Side-chain edits to a minibinder against a Chitinophagaceae DUF4783 domain-containing protein

The site on this DUF4783 domain-containing protein poses a problem of mixed chemistry. Its strands present aromatic and aliphatic side chains among charged ones, so a binder must cover nonpolar surface while accommodating the charges nearby. The starting design is a 65-residue minibinder that meets these strands with its second helix. All structures and outcomes here are computed, not measured, and may not reflect real binding.

Target sequence: MKKLYKKILFTILCVFSMSVAVQAQEPLQEVVQYIRGGNVAGMAKYFDKSVGININNNQATYSASQAEIILKDFFTKNVVKDFNVAQSGNRENNAQWAIGDLTTSTGNYQLYVKISMINSKFLIKDFRFEKIDKKPTQ

Starting binder sequence: DNPLENMSEEDREMYREIQSQLKEVKEQLEQVEEGDEDKEFDLILMIKFLSYRLRKLLEKVARNQ

This is the structural model for those sequences.
Amino acid sequence: MKKLYKKILFTILCVFSMSVAVQAQEPLQEVVQYIRGGNVAGMAKYFDKSVGININNNQATYSASQAEIILKDFFTKNVVKDFNVAQSGNRENNAQWAIGDLTTSTGNYQLYVKISMINSKFLIKDFRFEKIDKKPTQ
Amino acid sequence: DNPLENMSEEDREMYREIQSQLKEVKEQLEQVEEGDEDKEFDLILMIKFLSYRLRKLLEKVARNQ
């Protein structure tokens, strides 16, 4: 009786351990889907009061409304075809990040995005876009 | 192996730029005040990104040999 009960409890615990690996970071996945669709209006719902944006090693800090304008201009000029996440993670449920390859109409970028949880809200803090092959001649 | 020997001029410039940025970020990480976990995390994340860029560059170079 006790030996069988312990085996049943152990099996149940293993199943729970496997289930933990499928807990996707829902806010990060939403932001990734917005990036993949070039949906800046969707992303803007998550902008913090100030957002760091770096495009081809040109860093600036923008207000939420300015960040929306900058990113709309970027995605209008560089139409997204796909975004493949190469790495992602979190820090104790207070920050989430993704690094990946952005395929656009003008070429490929390496992209990083950082999301912070502040007072139970996920806020986009930083974007970075770096052209992979050659710097634009312009 | 010396990775610079198998690179185009453009790839060498990219390699040097990434390595310079990595050096700068690592130096900033050494200077982070104790307990400033947010800044420490941001610098570590930047190191992850720059390392990813460097790895992709070296993979490109290896394919073009």

Each variant is made from the running best, initially the starting design, and compared with it. Edited residues always belong to the binder.

1. Glu10→Tyr, Phe41→Leu and Arg53→Gln are made together. Glu10 has no stable target contact, Phe41 rests on target Arg91, Ala95 and Trp97, and Arg53 lies against target Gln110 and Glu130, hydrogen-bonding to the former. The combination is a predicted loss for binding and is set aside. Tyr10 reaches target Lys134, but Leu41 retains only Arg91 and Gln53 only Glu130. Reduced coverage of the strands, including Trp97, may outweigh the new loop contact, although no edit is isolated.

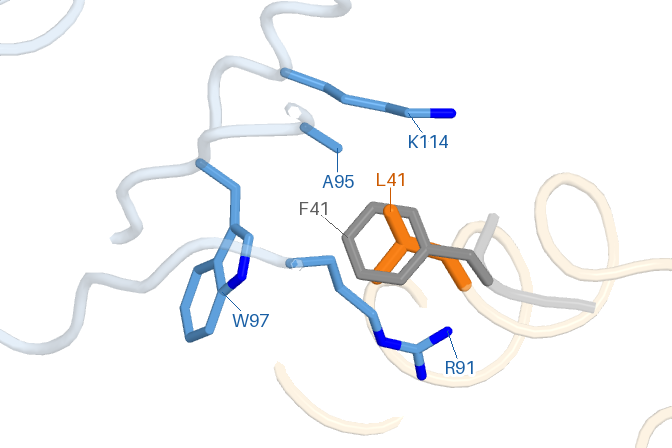
Phe41→Leu beside target Arg91, Ala95, Trp97 and Lys114, with the old side chain gray, the new one orange and target residues blue. In every panel, a dashed line is a polar contact in that particular model; the text counts only contacts that most of the models share.

2. Leu50→Asn alters a second-helix residue with no lasting target contact. Predicted binding strength seems higher than for the running best, and the edit is carried forward. Asn50 also makes no such contact. Nearby, binder Arg53 trades its hydrogen bond to target Gln110 for a salt bridge with target Glu130, and binder Lys56 settles against Gln110. The benefit may be indirect, through a small adjustment in how the helix sits.

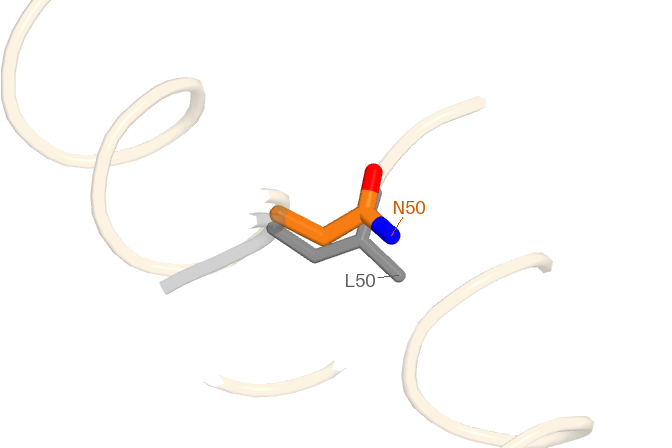
Leu50→Asn, with no target residue close enough to draw.

3. The next variant combines Glu17→Tyr, Met46→Trp and Tyr52→Leu. Glu17 hydrogen-bonds to target Asn57, Met46 touches target Tyr112 and Arg128, and Tyr52 covers target Ala86, Ile99, Asp101 and Gln110, with a hydrogen bond to Asp101. This variant is predicted to bind far less tightly than the running best and is dropped. Tyr17 moves to target Lys135 and Pro136, Trp46 keeps only Arg128, and Leu52 keeps only Ile99. Leucine lacks both the broad ring and the hydroxyl of tyrosine, a plausible contributor among the three changes.

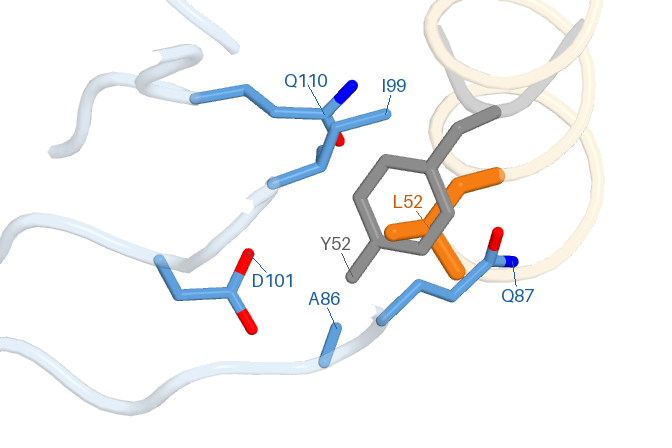
Tyr52→Leu with target Ala86, Gln87, Ile99, Asp101 and Gln110.

4. The binder receives Phe41→Tyr, Leu58→Glu and Ala62→Ile. In the running best, Phe41 contacts target Arg91, Trp97 and Lys114, while Leu58 and Ala62 lie off the interface. The modelled outcome for binding is an improvement, and all three edits are kept. Tyr41 stays against Arg91 and Trp97 and adds a hydrogen bond to Trp97, whereas Glu58 and Ile62 remain out of contact. A ring that can also hydrogen-bond offers the most direct explanation, but the other edits could contribute through the helix itself.

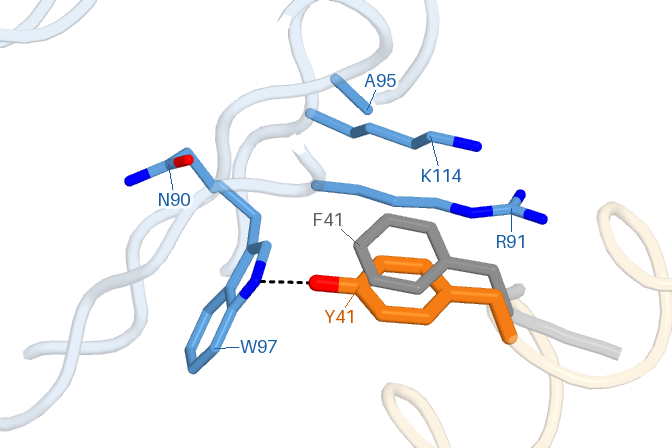
Phe41→Tyr with target Asn90, Arg91, Ala95, Trp97 and Lys114.

5. Glu17→Asp, Glu37→Asp and Phe49→Met are combined. Glu17 hydrogen-bonds to target Asn57, Glu37 forms a salt bridge with target Arg91, and Phe49 nestles among target Ile99, Gln110, Leu111, Tyr112, Arg128 and Glu130. The predicted effect on binding, judged against the running best, is a reduction, so the edits are discarded. The binder adopts a different pose, in which Asp17 and Met49 hold no contact and Asp37 pairs with target Lys114. Flexible methionine may be unable to seat the helix as the flat ring does, though the shorter acids could also matter.

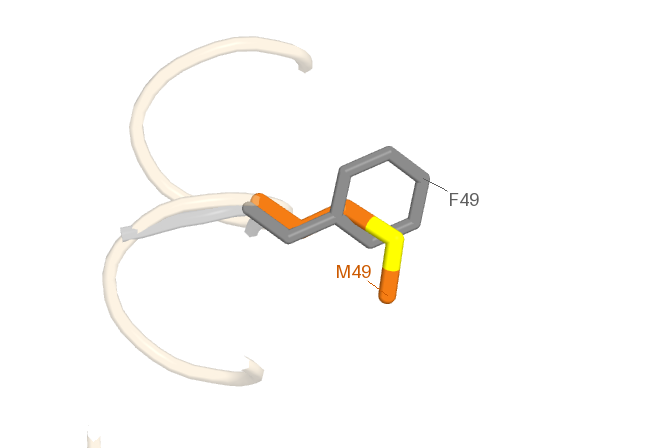
Phe49→Met, with the old binder laid onto the new pose and no target residue near enough to draw.

6. Glu17→Asp is now made alone, shortening the first-helix side chain that hydrogen-bonds to target Asn57. Computationally, this binder binds comparably to the running best, which is retained. Asp17 loses the hydrogen bond and only grazes target Lys135. That bond therefore appears dispensable, and the decline in variant 5 more probably arises at position 37 or 49.

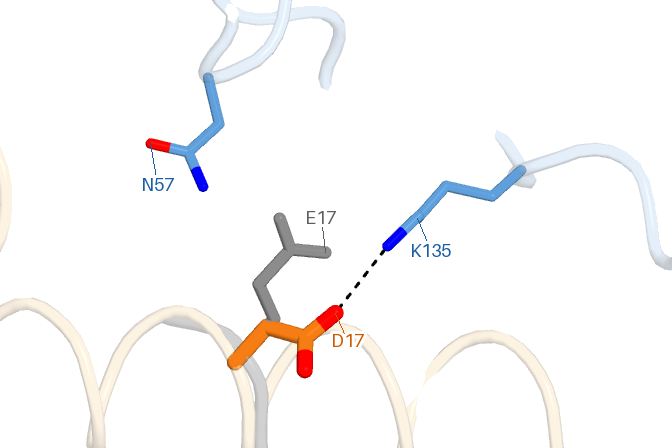
Glu17→Asp with target Asn57 and Lys135.

7. Met46→Glu places an acid where methionine lies against target Tyr112 and Arg128. The edit is an expected loss for binding and is not adopted. Glu46 makes no persistent contact, not even a salt bridge with Arg128, and binder Arg53 now sits close to that like-charged residue. This spot seems to favor nonpolar contact with the tyrosine ring and the arginine side chain over a nominally complementary charge.

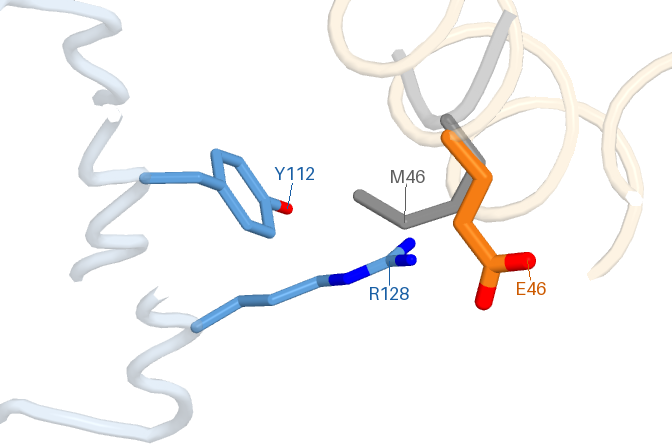
Met46→Glu with target Tyr112 and Arg128.

8. Asp38→Ile, Phe49→Arg and Lys56→Arg are introduced together. Asp38 forms a salt bridge with target Arg91, Phe49 occupies the patch around target Ile99 and Tyr112, and Lys56 leans on target Gln110. Computed binding strength seems far lower than for the running best, which stands. The pose changes, leaving Arg49 and Arg56 without stable partners and Ile38 just brushing target Arg128. Burying a positive charge in the partly nonpolar patch beside Arg128 is probably costly, and the lost salt bridge may add to the penalty.

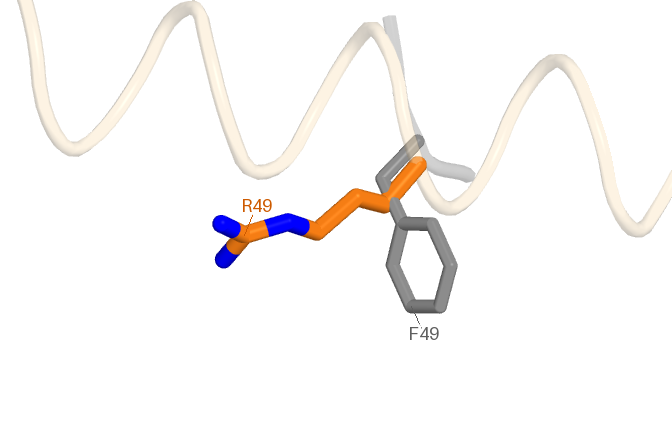
Phe49→Arg, with the old binder superposed on the new pose and no target residue within drawing range.

9. Asp11→Asn, Val25→Asn and Glu30→Ala change first-helix residues that have no regular contact with the target. This variant may well bind as tightly as the running best, according to the prediction, and is not taken forward. The replacements also stay clear of the target, which probably explains why they are tolerated together.

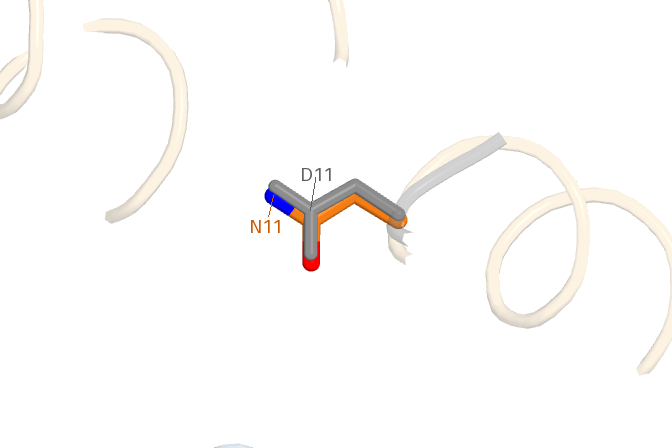
Asp11→Asn, with no target residue close enough to show.

10. The edits are Met14→Gln, Glu37→Gln and Tyr52→Lys. Met14 lightly touches target Lys131 and Ile132, Glu37 pairs with target Arg91, and Tyr52 spans the surface from target Ile99 to Asp101. The predicted outcome for binding is a decline, and the running best is unchanged. In a different pose, Gln14 and Lys52 have no firm contacts, while Gln37 hydrogen-bonds to target Gln59, Asp126, Arg128 and the Phe127 backbone. These bonds apparently cannot make up for losing the original arrangement, and lysine does not pair with Asp101 despite its opposite charge.

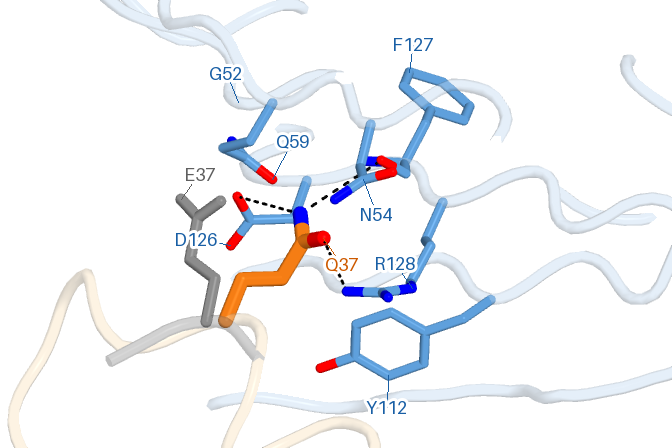
Glu37→Gln with target Gln59, Asp126, Phe127 and Arg128 among the residues drawn, and the old binder laid onto the new pose.

11. Tyr41→Phe and Asn50→Leu restore starting residues and are accompanied by Phe49→Tyr. Tyr41 hydrogen-bonds to target Trp97, Asn50 has no target partner, and Phe49 sits in its patch beside target Tyr112. The computed effect on binding is a large reduction, and none of the edits is kept. Phe41 stays against Trp97 without the hydrogen bond, and Leu50 remains out of contact. Tyr49 keeps most of the former neighbors, loses target Leu111, and hydrogen-bonds to target Glu130 and the Gln110 backbone. The contacts do not explain so large a drop. Reversing the favorable edit of variant 2 probably contributes, so the new hydroxyl cannot be singled out.

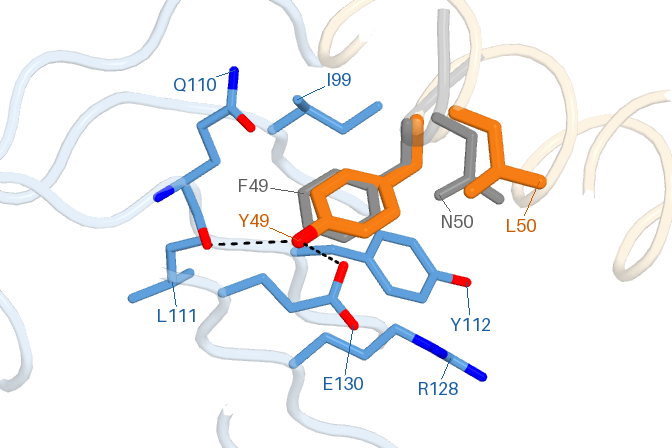
Phe49→Tyr and Asn50→Leu with target Ile99, Gln110, Leu111, Tyr112, Arg128 and Glu130.

12. Asn64→Glu adds a charge near the binder's C-terminus, where the asparagine makes no sustained target contact. The edit is predicted to be binding-neutral and is left out. Glu64 likewise finds no partner, so the charge is presumably too remote to matter.

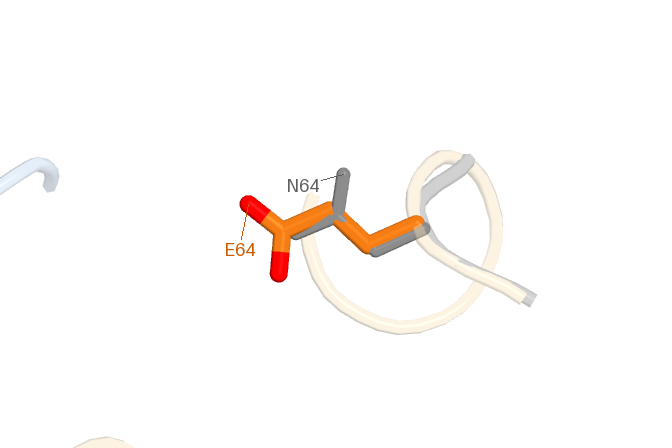
Asn64→Glu, with no target residue near enough to be drawn.

13. Glu10→Asp shortens an acid that, in the running best, rests against target Lys134. Modelled binding strength seems level with the running best, which stays in place. Asp10 only skims the lysine, suggesting that this loop contact contributes little.

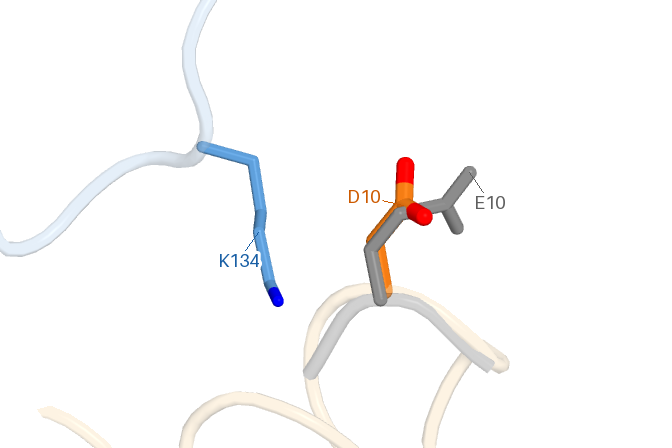
Glu10→Asp with target Lys134.

14. Arg55→Thr replaces a long basic side chain in marginal contact with target Gln87. Taken alone, the edit is expected to leave binding about as tight as in the running best, and it is not retained. Thr55 does not reach the target, binder Tyr52 gains contact with target Gly100, and binder Glu10 releases target Lys134. Position 55 appears to be peripheral.

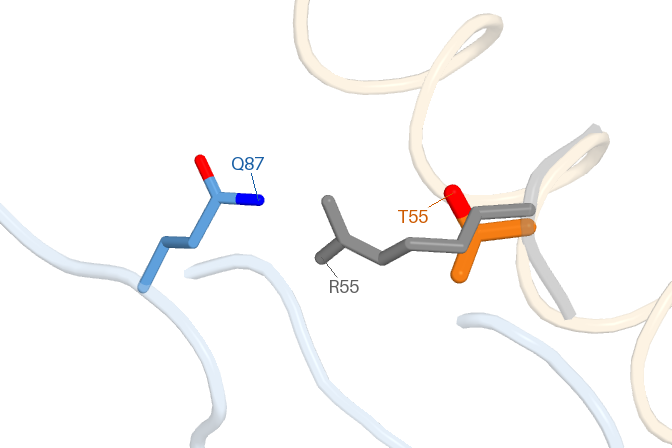
Arg55→Thr with target Gln87.

15. Glu37→Arg, Tyr52→Thr and Arg53→Met are made at once. Glu37 and Arg53 form salt bridges with target Arg91 and Glu130, respectively, and Tyr52 covers target Ile99 while hydrogen-bonding to target Asp101. The predicted outcome for binding is a steep decline, and the variant is discarded. Arg37 keeps a backbone hydrogen bond to Arg91 but brings like charges together. Thr52 touches target Gln110 and hydrogen-bonds to target Gln87, leaving Ile99 and Asp101, while Met53 lies against target Gln110, Glu130 and Ile132 without a charge pair. Losing both salt bridges and the ring probably outweighs the new contacts, though their shares cannot be separated.

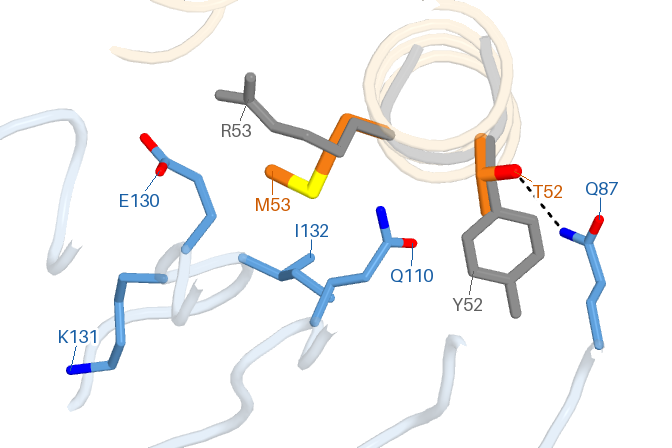
Tyr52→Thr and Arg53→Met with target Gln87, Gln110, Glu130, Lys131 and Ile132, and the old binder laid onto the new pose.

16. Ile18→Phe enlarges a first-helix residue that has no consistent target contact. Computationally, this binder compares unfavorably with the running best, and the edit is dropped. Phe18 gains no contact, so the interface offers no explanation. The ring might disturb packing within the binder.

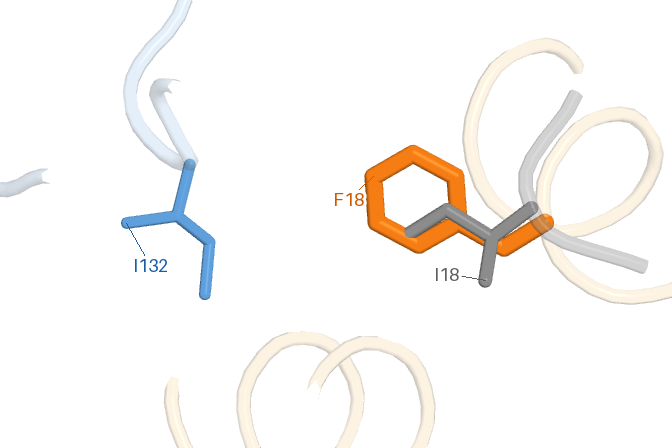
Ile18→Phe with target Ile132.

The overall best is variant 4, which carries Phe41→Tyr, Leu50→Asn, Leu58→Glu and Ala62→Ile. It is predicted to bind better than the starting design, and its interface is modelled with confidence.

Final binder sequence: DNPLENMSEEDREMYREIQSQLKEVKEQLEQVEEGDEDKEYDLILMIKFNSYRLRKLEEKVIRNQ

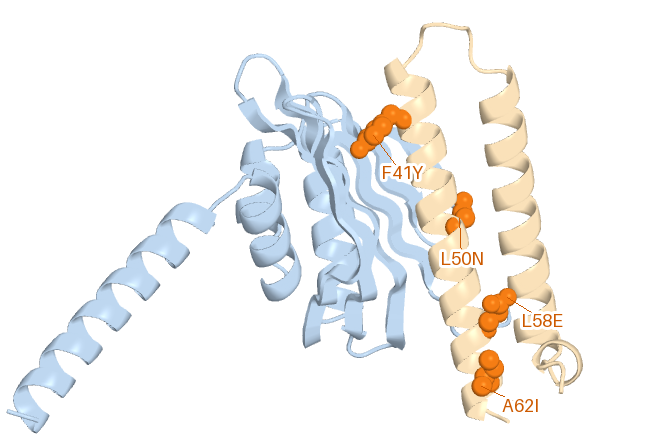
The whole final complex, with the target pale blue, the binder pale orange and side chains that differ from the start as orange spheres.

The predictions favor a helix that lays aromatic side chains across the target's strands: Tyr41 against Trp97 and Arg91, Phe49 between Ile99, Tyr112 and Arg128, and Tyr52 over Ile99 with a hydrogen bond to Asp101. Binder Leu45 and Met46 add nonpolar contact with target Tyr112, and binder Lys48 lies along target Trp97. Complementary charges flank this core, with binder Glu37 and Asp38 at target Arg91, binder Asp42 at target Lys114, and binder Arg53 at target Glu130. Asparagine is preferred to leucine at binder position 50, apparently indirectly, whereas the peripheral positions 10, 17, 55 and 64 tolerate the single edits tried.

In isolation, an acid at binder position 46 and phenylalanine at 18 are each predicted to weaken binding. Removing a ring at 41, 49 or 52, or disrupting the flanking salt bridges, also appears best avoided, although that evidence comes from combined edits. The models favor keeping the strands covered over trading that coverage for new hydrogen bonds or seemingly matched charges.